Antibody Fv variants against a carrier domain-containing protein from Pseudomonadota

A helical serine, of the kind that usually bears a carrier domain's phosphopantetheine arm, marked the site on the target, a carrier domain-containing protein from Pseudomonadota. All structures and binding effects described here were estimated by computation and would need confirming by experiment.

Target sequence: MENETMKTIETLCALIQDNLLSQHQGAQLTVTPETALLEEGWLDSLTIMSIVTAVEQEFAIAFPENKIVAASFRTPAALWAVVEAGLAATV

Starting design: VH: QVQLQQSGPELVRPGASVKISCKASGYSITDTRINWVKQRPGQGLEWIGWIFAFLDESKYNEKFKGKATLTVDKSSSTAFMQLSSLTSEDSAVYFCATTSSGILVYWGQGTTVTVSS VL: DIVMTQAAFSNPVTLGTSASISCRSSKSLLKSDGNTYLYWYLQRPGQSPQLLIYRLSNRYSGVPDRFSGSGSGTDFALRISRVEAEDVGVYYCGQSFEKPLTFGTGTKLELK

Backbone model:
Amino acid sequence: MENETMKTIETLCALIQDNLLSQHQGAQLTVTPETALLEEGWLDSLTIMSIVTAVEQEFAIAFPENKIVAASFRTPAALWAVVEAGLAATV
Amino acid sequence: QVQLQQSGPELVRPGASVKISCKASGYSITDTRINWVKQRPGQGLEWIGWIFAFLDESKYNEKFKGKATLTVDKSSSTAFMQLSSLTSEDSAVYFCATTSSGILVYWGQGTTVTVSS
Amino acid sequence: DIVMTQAAFSNPVTLGTSASISCRSSKSLLKSDGNTYLYWYLQRPGQSPQLLIYRLSNRYSGVPDRFSGSGSGTDFALRISRVEAEDVGVYYCGQSFEKPLTFGTGTKLELK
């Protein structure tokens, strides 16, 4: 029951937003599926790996190491595609 | 403490190329974006581009595409900028700068390039 | 490209008094997220640029509280209260609203 309500792109956006706000002083950011995370300069290596860890915990998936690439982190929608694939694999 | 140490001054001929280095200490150069900025007297600051080696990603100001090439050597924690087909318009001080929380915070000391006519 | 406009010189000021440096952008720097993507840097003689203010009005860590940033979507000011000798240099505004990042040509702070 609770797992289905937590398995949405909106949950991912909130998770990313909380992660960015906690690690960036004075930031005001509302994260949407189209937010240009990489283009806007919000991501360093530490922040990326923190998001990966949070995604693994929240969605109960193993994040593929070969998906730690620019294409996966351009937007929350792009990252969601990786999460969806992980969810499908854990049937 | 994060520090960026750039290579020394360059005196070069028109039409040649030059490669400027920017060595990071206090952190790994792959962890953040490395930006490059041009400064000419009275011209202010011009953004050239950035490279983010952690994701093998870079972005260039269109004005500098074909002029500047950005690379990183991960093993030496050093970023490089090569300037090609030099003209007098390329005579400037060049800075590398890294970000903290998406903001250009840490700057190298600058490298003066002089293109003699 | 967004053009950032600054006067080349500030009005000369006496040590201990206030100074104001203006910057204008050709386009609003306010994004829908509520942030205004304007930055202020100081370049002291013989040094590299130093960040003072990020996203309009936030002082970077270690920057004295006598520096403050303000403005609207296109018109911006850096105020320096109680100017000290170490404040002499060239002040640049810059924007990160869109690529390419662009900067003003700098305003030199002069003392009487």

Numbering ran sequentially along each chain, without an antibody scheme. Residues not labelled heavy-chain or light-chain belong to the target.

Predicted affinity after heavy-chain G102A and light-chain L30V stood about level with that of the starting design, which remained the running best. Heavy-chain Ala102 in CDR-H3 formed a backbone hydrogen bond with Gly41, which the glycine had only grazed. Light-chain position 30 had no stable contact either way, and light-chain Asn35 lost its packing against Gln28.

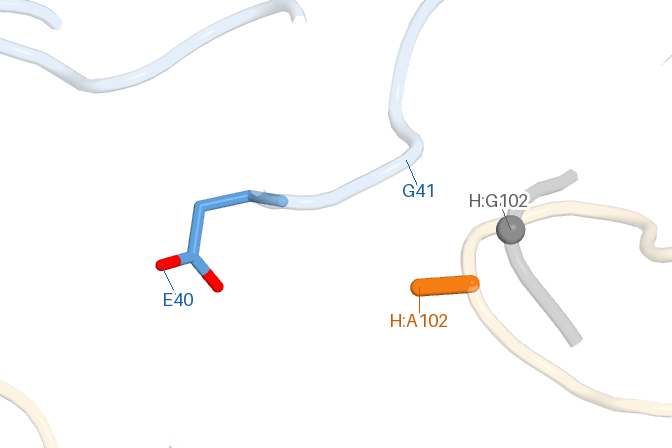
Heavy-chain G102A is shown near Glu40 and Gly41, with the old side chain gray, the new one orange and target residues blue. Dashes in these pictures mark polar contacts in a single prediction; the discussion ignores those that don't recur across predictions.

With heavy-chain L55M and light-chain D33Q and R55K, modelled association seemed to deteriorate sharply. Heavy-chain Leu55 in CDR-H2 had nestled among Leu38, Ile48, Ile68, Val69 and Ala70, and methionine lost Leu38. The light-chain edits shifted peripheral contacts. A poorer fit to this hydrophobic patch was plausible, although no edit was isolated.

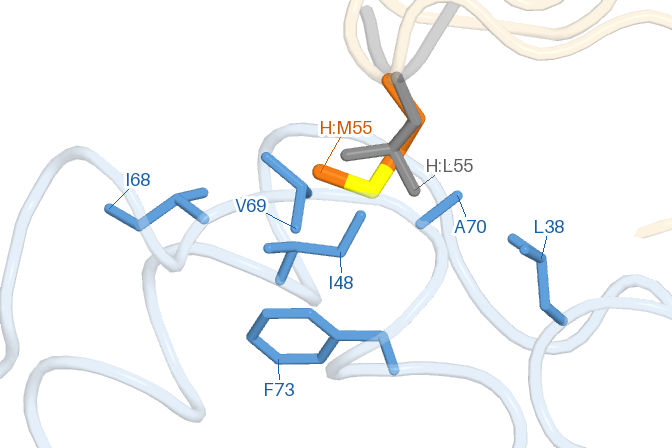
Heavy-chain L55M is shown with Leu38, Ile48, Ile68, Val69 and Ala70.

The design with heavy-chain R33F and F52Y and light-chain G34L was predicted to be less able to bind. Heavy-chain Phe33 in CDR-H1 could not reproduce arginine's hydrogen bond to the Leu38 backbone. Heavy-chain Tyr52 traded packing against Leu43 for hydrogen bonds to the Leu43 and Ser45 backbones, and light-chain Leu34 met Gln28. These additions apparently did not compensate.

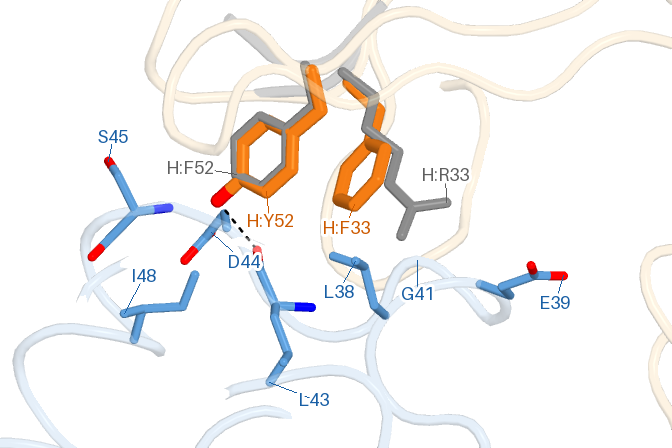
Heavy-chain F52Y and R33F are shown with Leu38, Gly41, Leu43 and Ser45.

Heavy-chain K59D with light-chain N35Y and R55H hurt predicted binding. Heavy-chain Lys59 had formed a salt bridge with Glu39, whereas aspartate put a like charge there, a likely source of repulsion. Light-chain Tyr35 bonded to the backbone of Ala27 instead of Gln28, light-chain His55 had no stable contact, and light-chain Lys99 lost its hydrogen bond to Glu39.

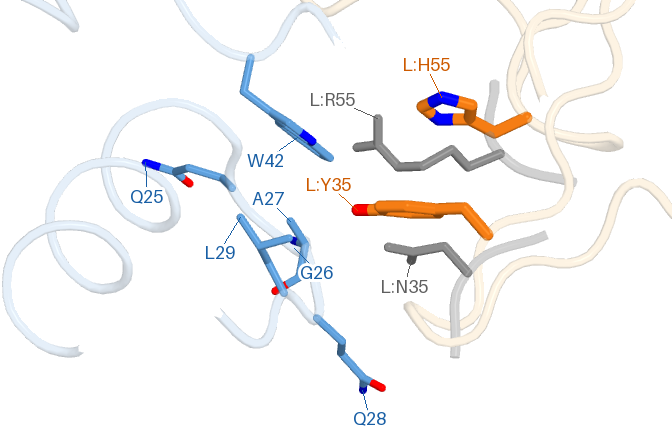
Light-chain N35Y and R55H are shown with Ala27, Gln28 and Trp42.

The computed outcome of heavy-chain D31N and R33Q was a large improvement, and this design became the running best. Heavy-chain Asn31 preserved the hydrogen bonds to Ser45. Heavy-chain Gln33 kept the bond to the Leu38 backbone without arginine's packing, while heavy-chain Trp50 gained contact with Leu38 and Glu39. The shorter side chain may have allowed closer seating, although light-chain Lys31 lost its salt bridge to Glu40.

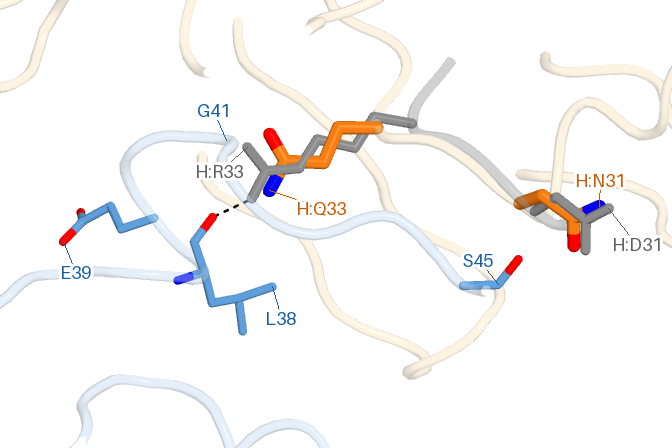
Heavy-chain D31N and R33Q are shown with Leu38, Glu39, Gly41 and Ser45.

Predicted affinity after heavy-chain F52E and F54I stood far below that of the running best. Heavy-chain Phe52 had covered Leu38, Leu43, Asp44 and Ile48, of which glutamate retained only Leu38. Heavy-chain Ile54 gained Asp44 but lost Met49 and Ile68. Removing broad rings and bringing charge to a largely nonpolar surface were both plausible costs.

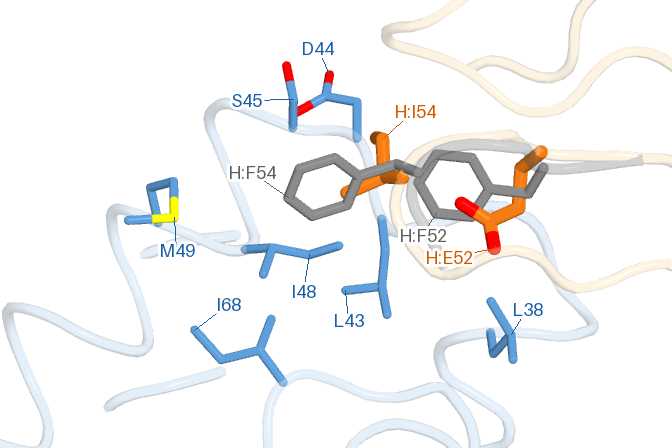
Heavy-chain F54I and F52E are shown with Leu38, Leu43, Ile48, Met49 and Ile68.

With heavy-chain Q33Y and L55T, modelled association seemed to weaken greatly. The complex could not be modelled reliably, so contacts offered no explanation. Small, polar threonine might have been a poor match for the hydrophobic patch that leucine had filled.

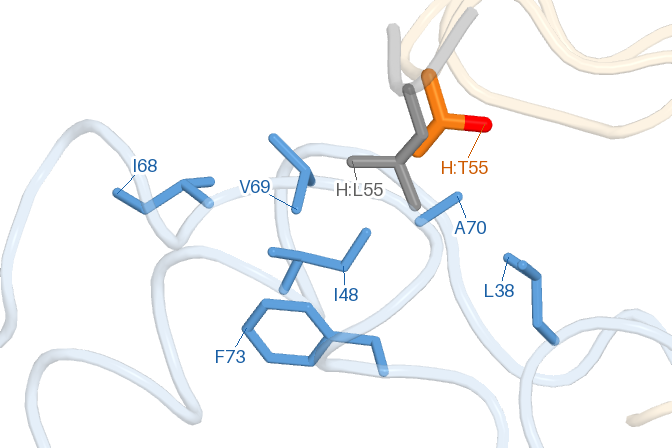
Heavy-chain L55T is shown with Leu38, Ile48, Ile68 and Ala70.

The light-chain D33E and Y37F design was expected to be about as able to bind as the running best. In CDR-L1, light-chain Glu33 reached Thr30 but lay near the like-charged Glu40, and position 37 of that chain remained marginal. The salt bridge to Glu40 passed from light-chain Lys99 to light-chain Lys31, perhaps an even exchange. Neither edit was kept.

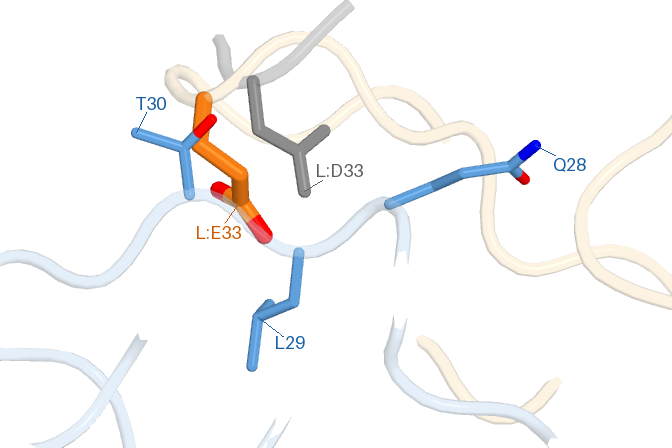
Light-chain D33E is shown with Gln28, Leu29 and Thr30.

Heavy-chain L55I and G102D severely hurt predicted binding. Isoleucine, which branches nearer the backbone than leucine, lost Ile68. Heavy-chain Asp102 brought negative charge toward Glu40, and the backbone bond with Gly41 shifted to heavy-chain Ser101. Either edit could have been responsible.

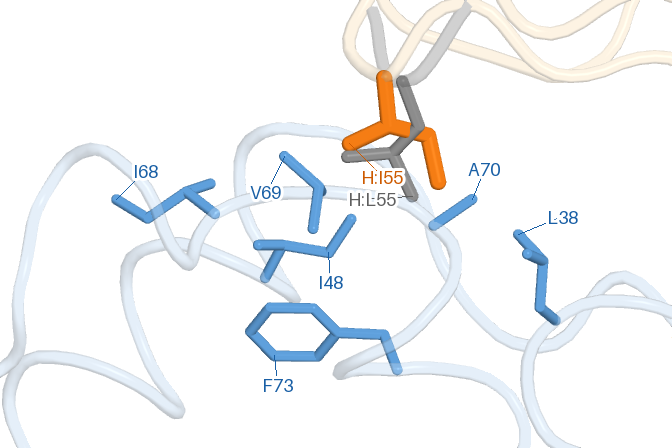
Heavy-chain L55I is shown with Leu38, Ile48, Ile68 and Val69.

The modelled outcome of heavy-chain Q33Y and T99H with light-chain K99H was a loss. Heavy-chain Tyr33 kept the bond to Leu38, but heavy-chain Trp50 and Leu55 lost contact with that residue, suggesting crowding. Heavy-chain His99 only skimmed Gly41, where threonine had rested. Light-chain His99 touched Glu39 without lysine's hydrogen bond or its salt bridge to Glu40, which light-chain Lys31 took over.

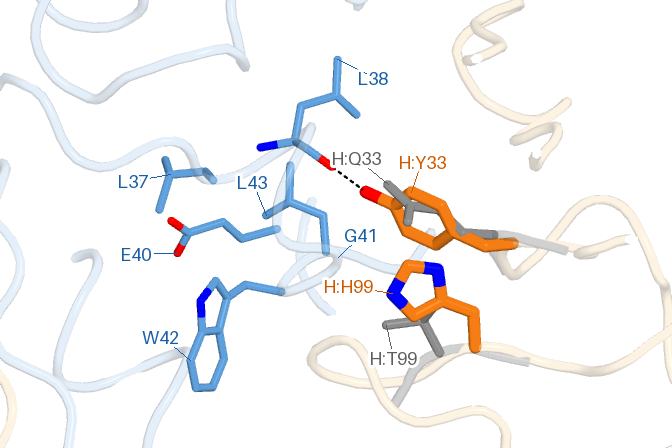
Heavy-chain Q33Y and T99H are shown with Leu38, Glu40 and Gly41.

Predicted affinity after heavy-chain N31D and S100Q and light-chain L30V stood above that of the running best, and all these edits were carried forward. The restored heavy-chain Asp31 held Ser45 as asparagine had, and the other edited positions made no lasting contact. Light-chain Lys31 regained its salt bridge to Glu40, while heavy-chain Trp50 left Glu39. The contacts did not clearly explain the gain.

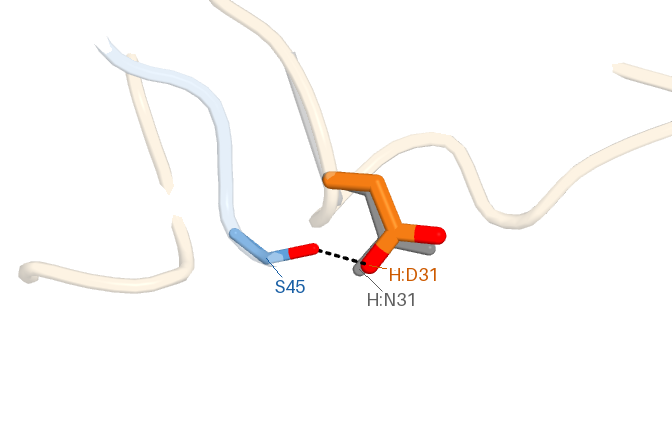
Heavy-chain N31D is shown with Ser45.

With heavy-chain F54V and light-chain N58G and K99A, computed association seemed to deteriorate steeply. Heavy-chain Val54 touched only Ser45, apparently too short to reach Ile48, Met49 and Ile68 as phenylalanine had. Light-chain Ala99 lost the hydrogen bond to the Glu39 backbone, another possible cost, while light-chain position 58 had no stable contact before or after.

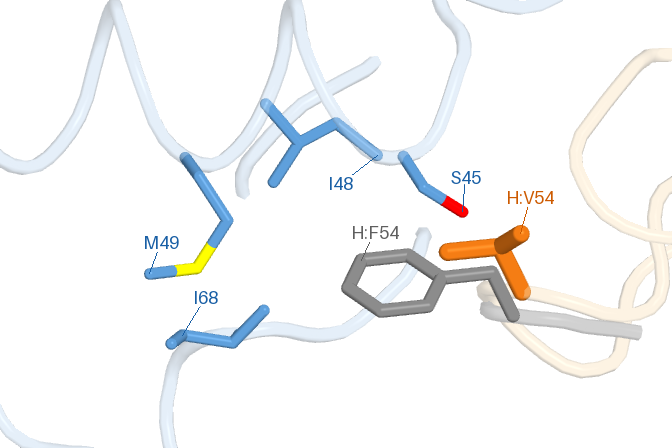
Heavy-chain F54V is shown with Ser45, Ile48, Met49 and Ile68.

The heavy-chain D31W and G102N design was predicted to bind about as well as the running best and was not retained. Heavy-chain Trp31 kept the backbone bond with Ser45 but lost the side-chain bond. Heavy-chain Asn102 kept Gly41, bonded to the Glu40 backbone and met Trp42. These gains may have offset the losses, which included the light-chain Lys31 salt bridge.

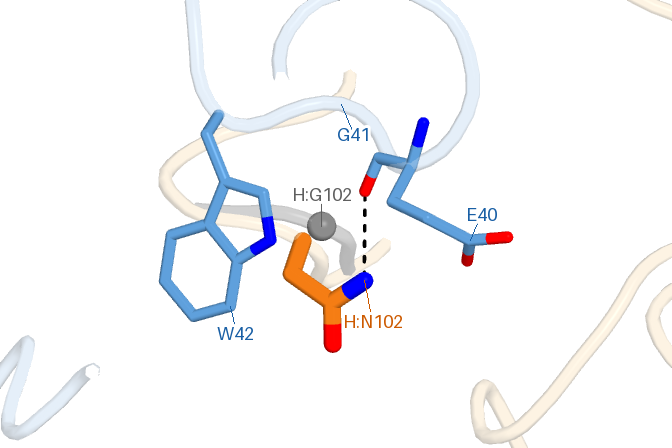
Heavy-chain G102N is shown with Glu40, Gly41 and Trp42.

Heavy-chain L55W and G102A hurt modelled binding. Heavy-chain Trp55 kept leucine's partners, reached Phe73 and bonded to the Ile68 backbone, and heavy-chain Ala102 added Trp42. However, heavy-chain Phe52 lost Leu43 and heavy-chain Phe54 lost Met49, suggesting that the bulky indole displaced its neighbours.

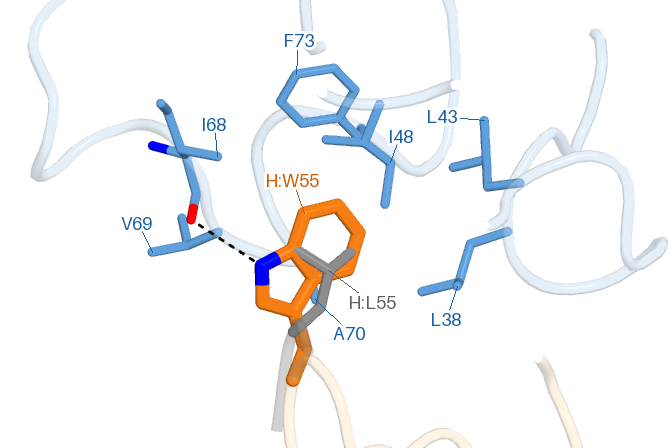
Heavy-chain L55W is shown with Leu38, Leu43, Ile68 and Phe73.

The predicted outcome of heavy-chain D31N and G102A with light-chain K99R was essentially no change, and the running best stood. Heavy-chain Asn31 kept the Ser45 bonds, heavy-chain Ala102 again met Trp42, and light-chain Arg99 bonded to the backbone of Glu40 as well as Glu39. The extra contacts brought no evident benefit.

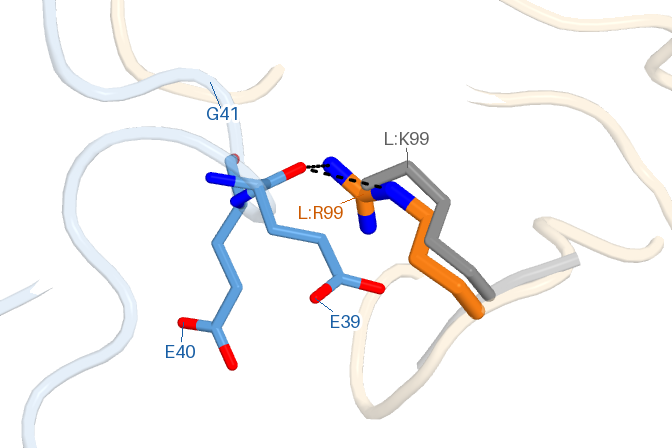
Light-chain K99R is shown with Glu39, Glu40 and Gly41.

The best design overall differed from the start by heavy-chain R33Q and S100Q and light-chain L30V. It was predicted to bind far better than the starting design, with a confidently modelled interface.

Final design: VH: QVQLQQSGPELVRPGASVKISCKASGYSITDTQINWVKQRPGQGLEWIGWIFAFLDESKYNEKFKGKATLTVDKSSSTAFMQLSSLTSEDSAVYFCATTQSGILVYWGQGTTVTVSS VL: DIVMTQAAFSNPVTLGTSASISCRSSKSLVKSDGNTYLYWYLQRPGQSPQLLIYRLSNRYSGVPDRFSGSGSGTDFALRISRVEAEDVGVYYCGQSFEKPLTFGTGTKLELK

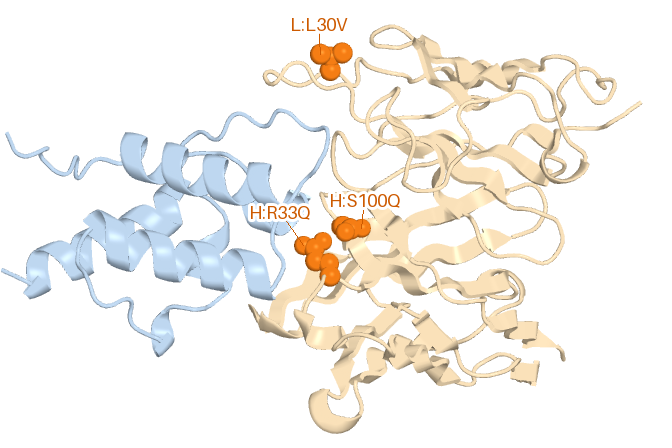
The final complex is shown with the target pale blue, the binder pale orange and side chains that differ from the start as orange spheres.

Taken together, the predictions favored a hydrophobic core of heavy-chain Phe52, Phe54 and Leu55 over Leu38, Ile48 and Ile68. Every design that altered this core fared worse, whether the replacement was smaller, larger, differently branched or more polar, although each also carried other edits. At heavy-chain position 33 they favored glutamine, a compact hydrogen-bond donor to the Leu38 backbone, over arginine or an aromatic ring, again by inference from combined edits.

Around Glu39 and Glu40, the predictions favored positive side chains at heavy-chain position 59 and light-chain positions 31 and 99. Heavy-chain positions 31 and 102 appeared tolerant provided their backbone bonds to Ser45 and Gly41 survived. They argued against aspartate at heavy-chain positions 59 and 102, and against bulk that added contacts at the expense of the neighbouring phenylalanines.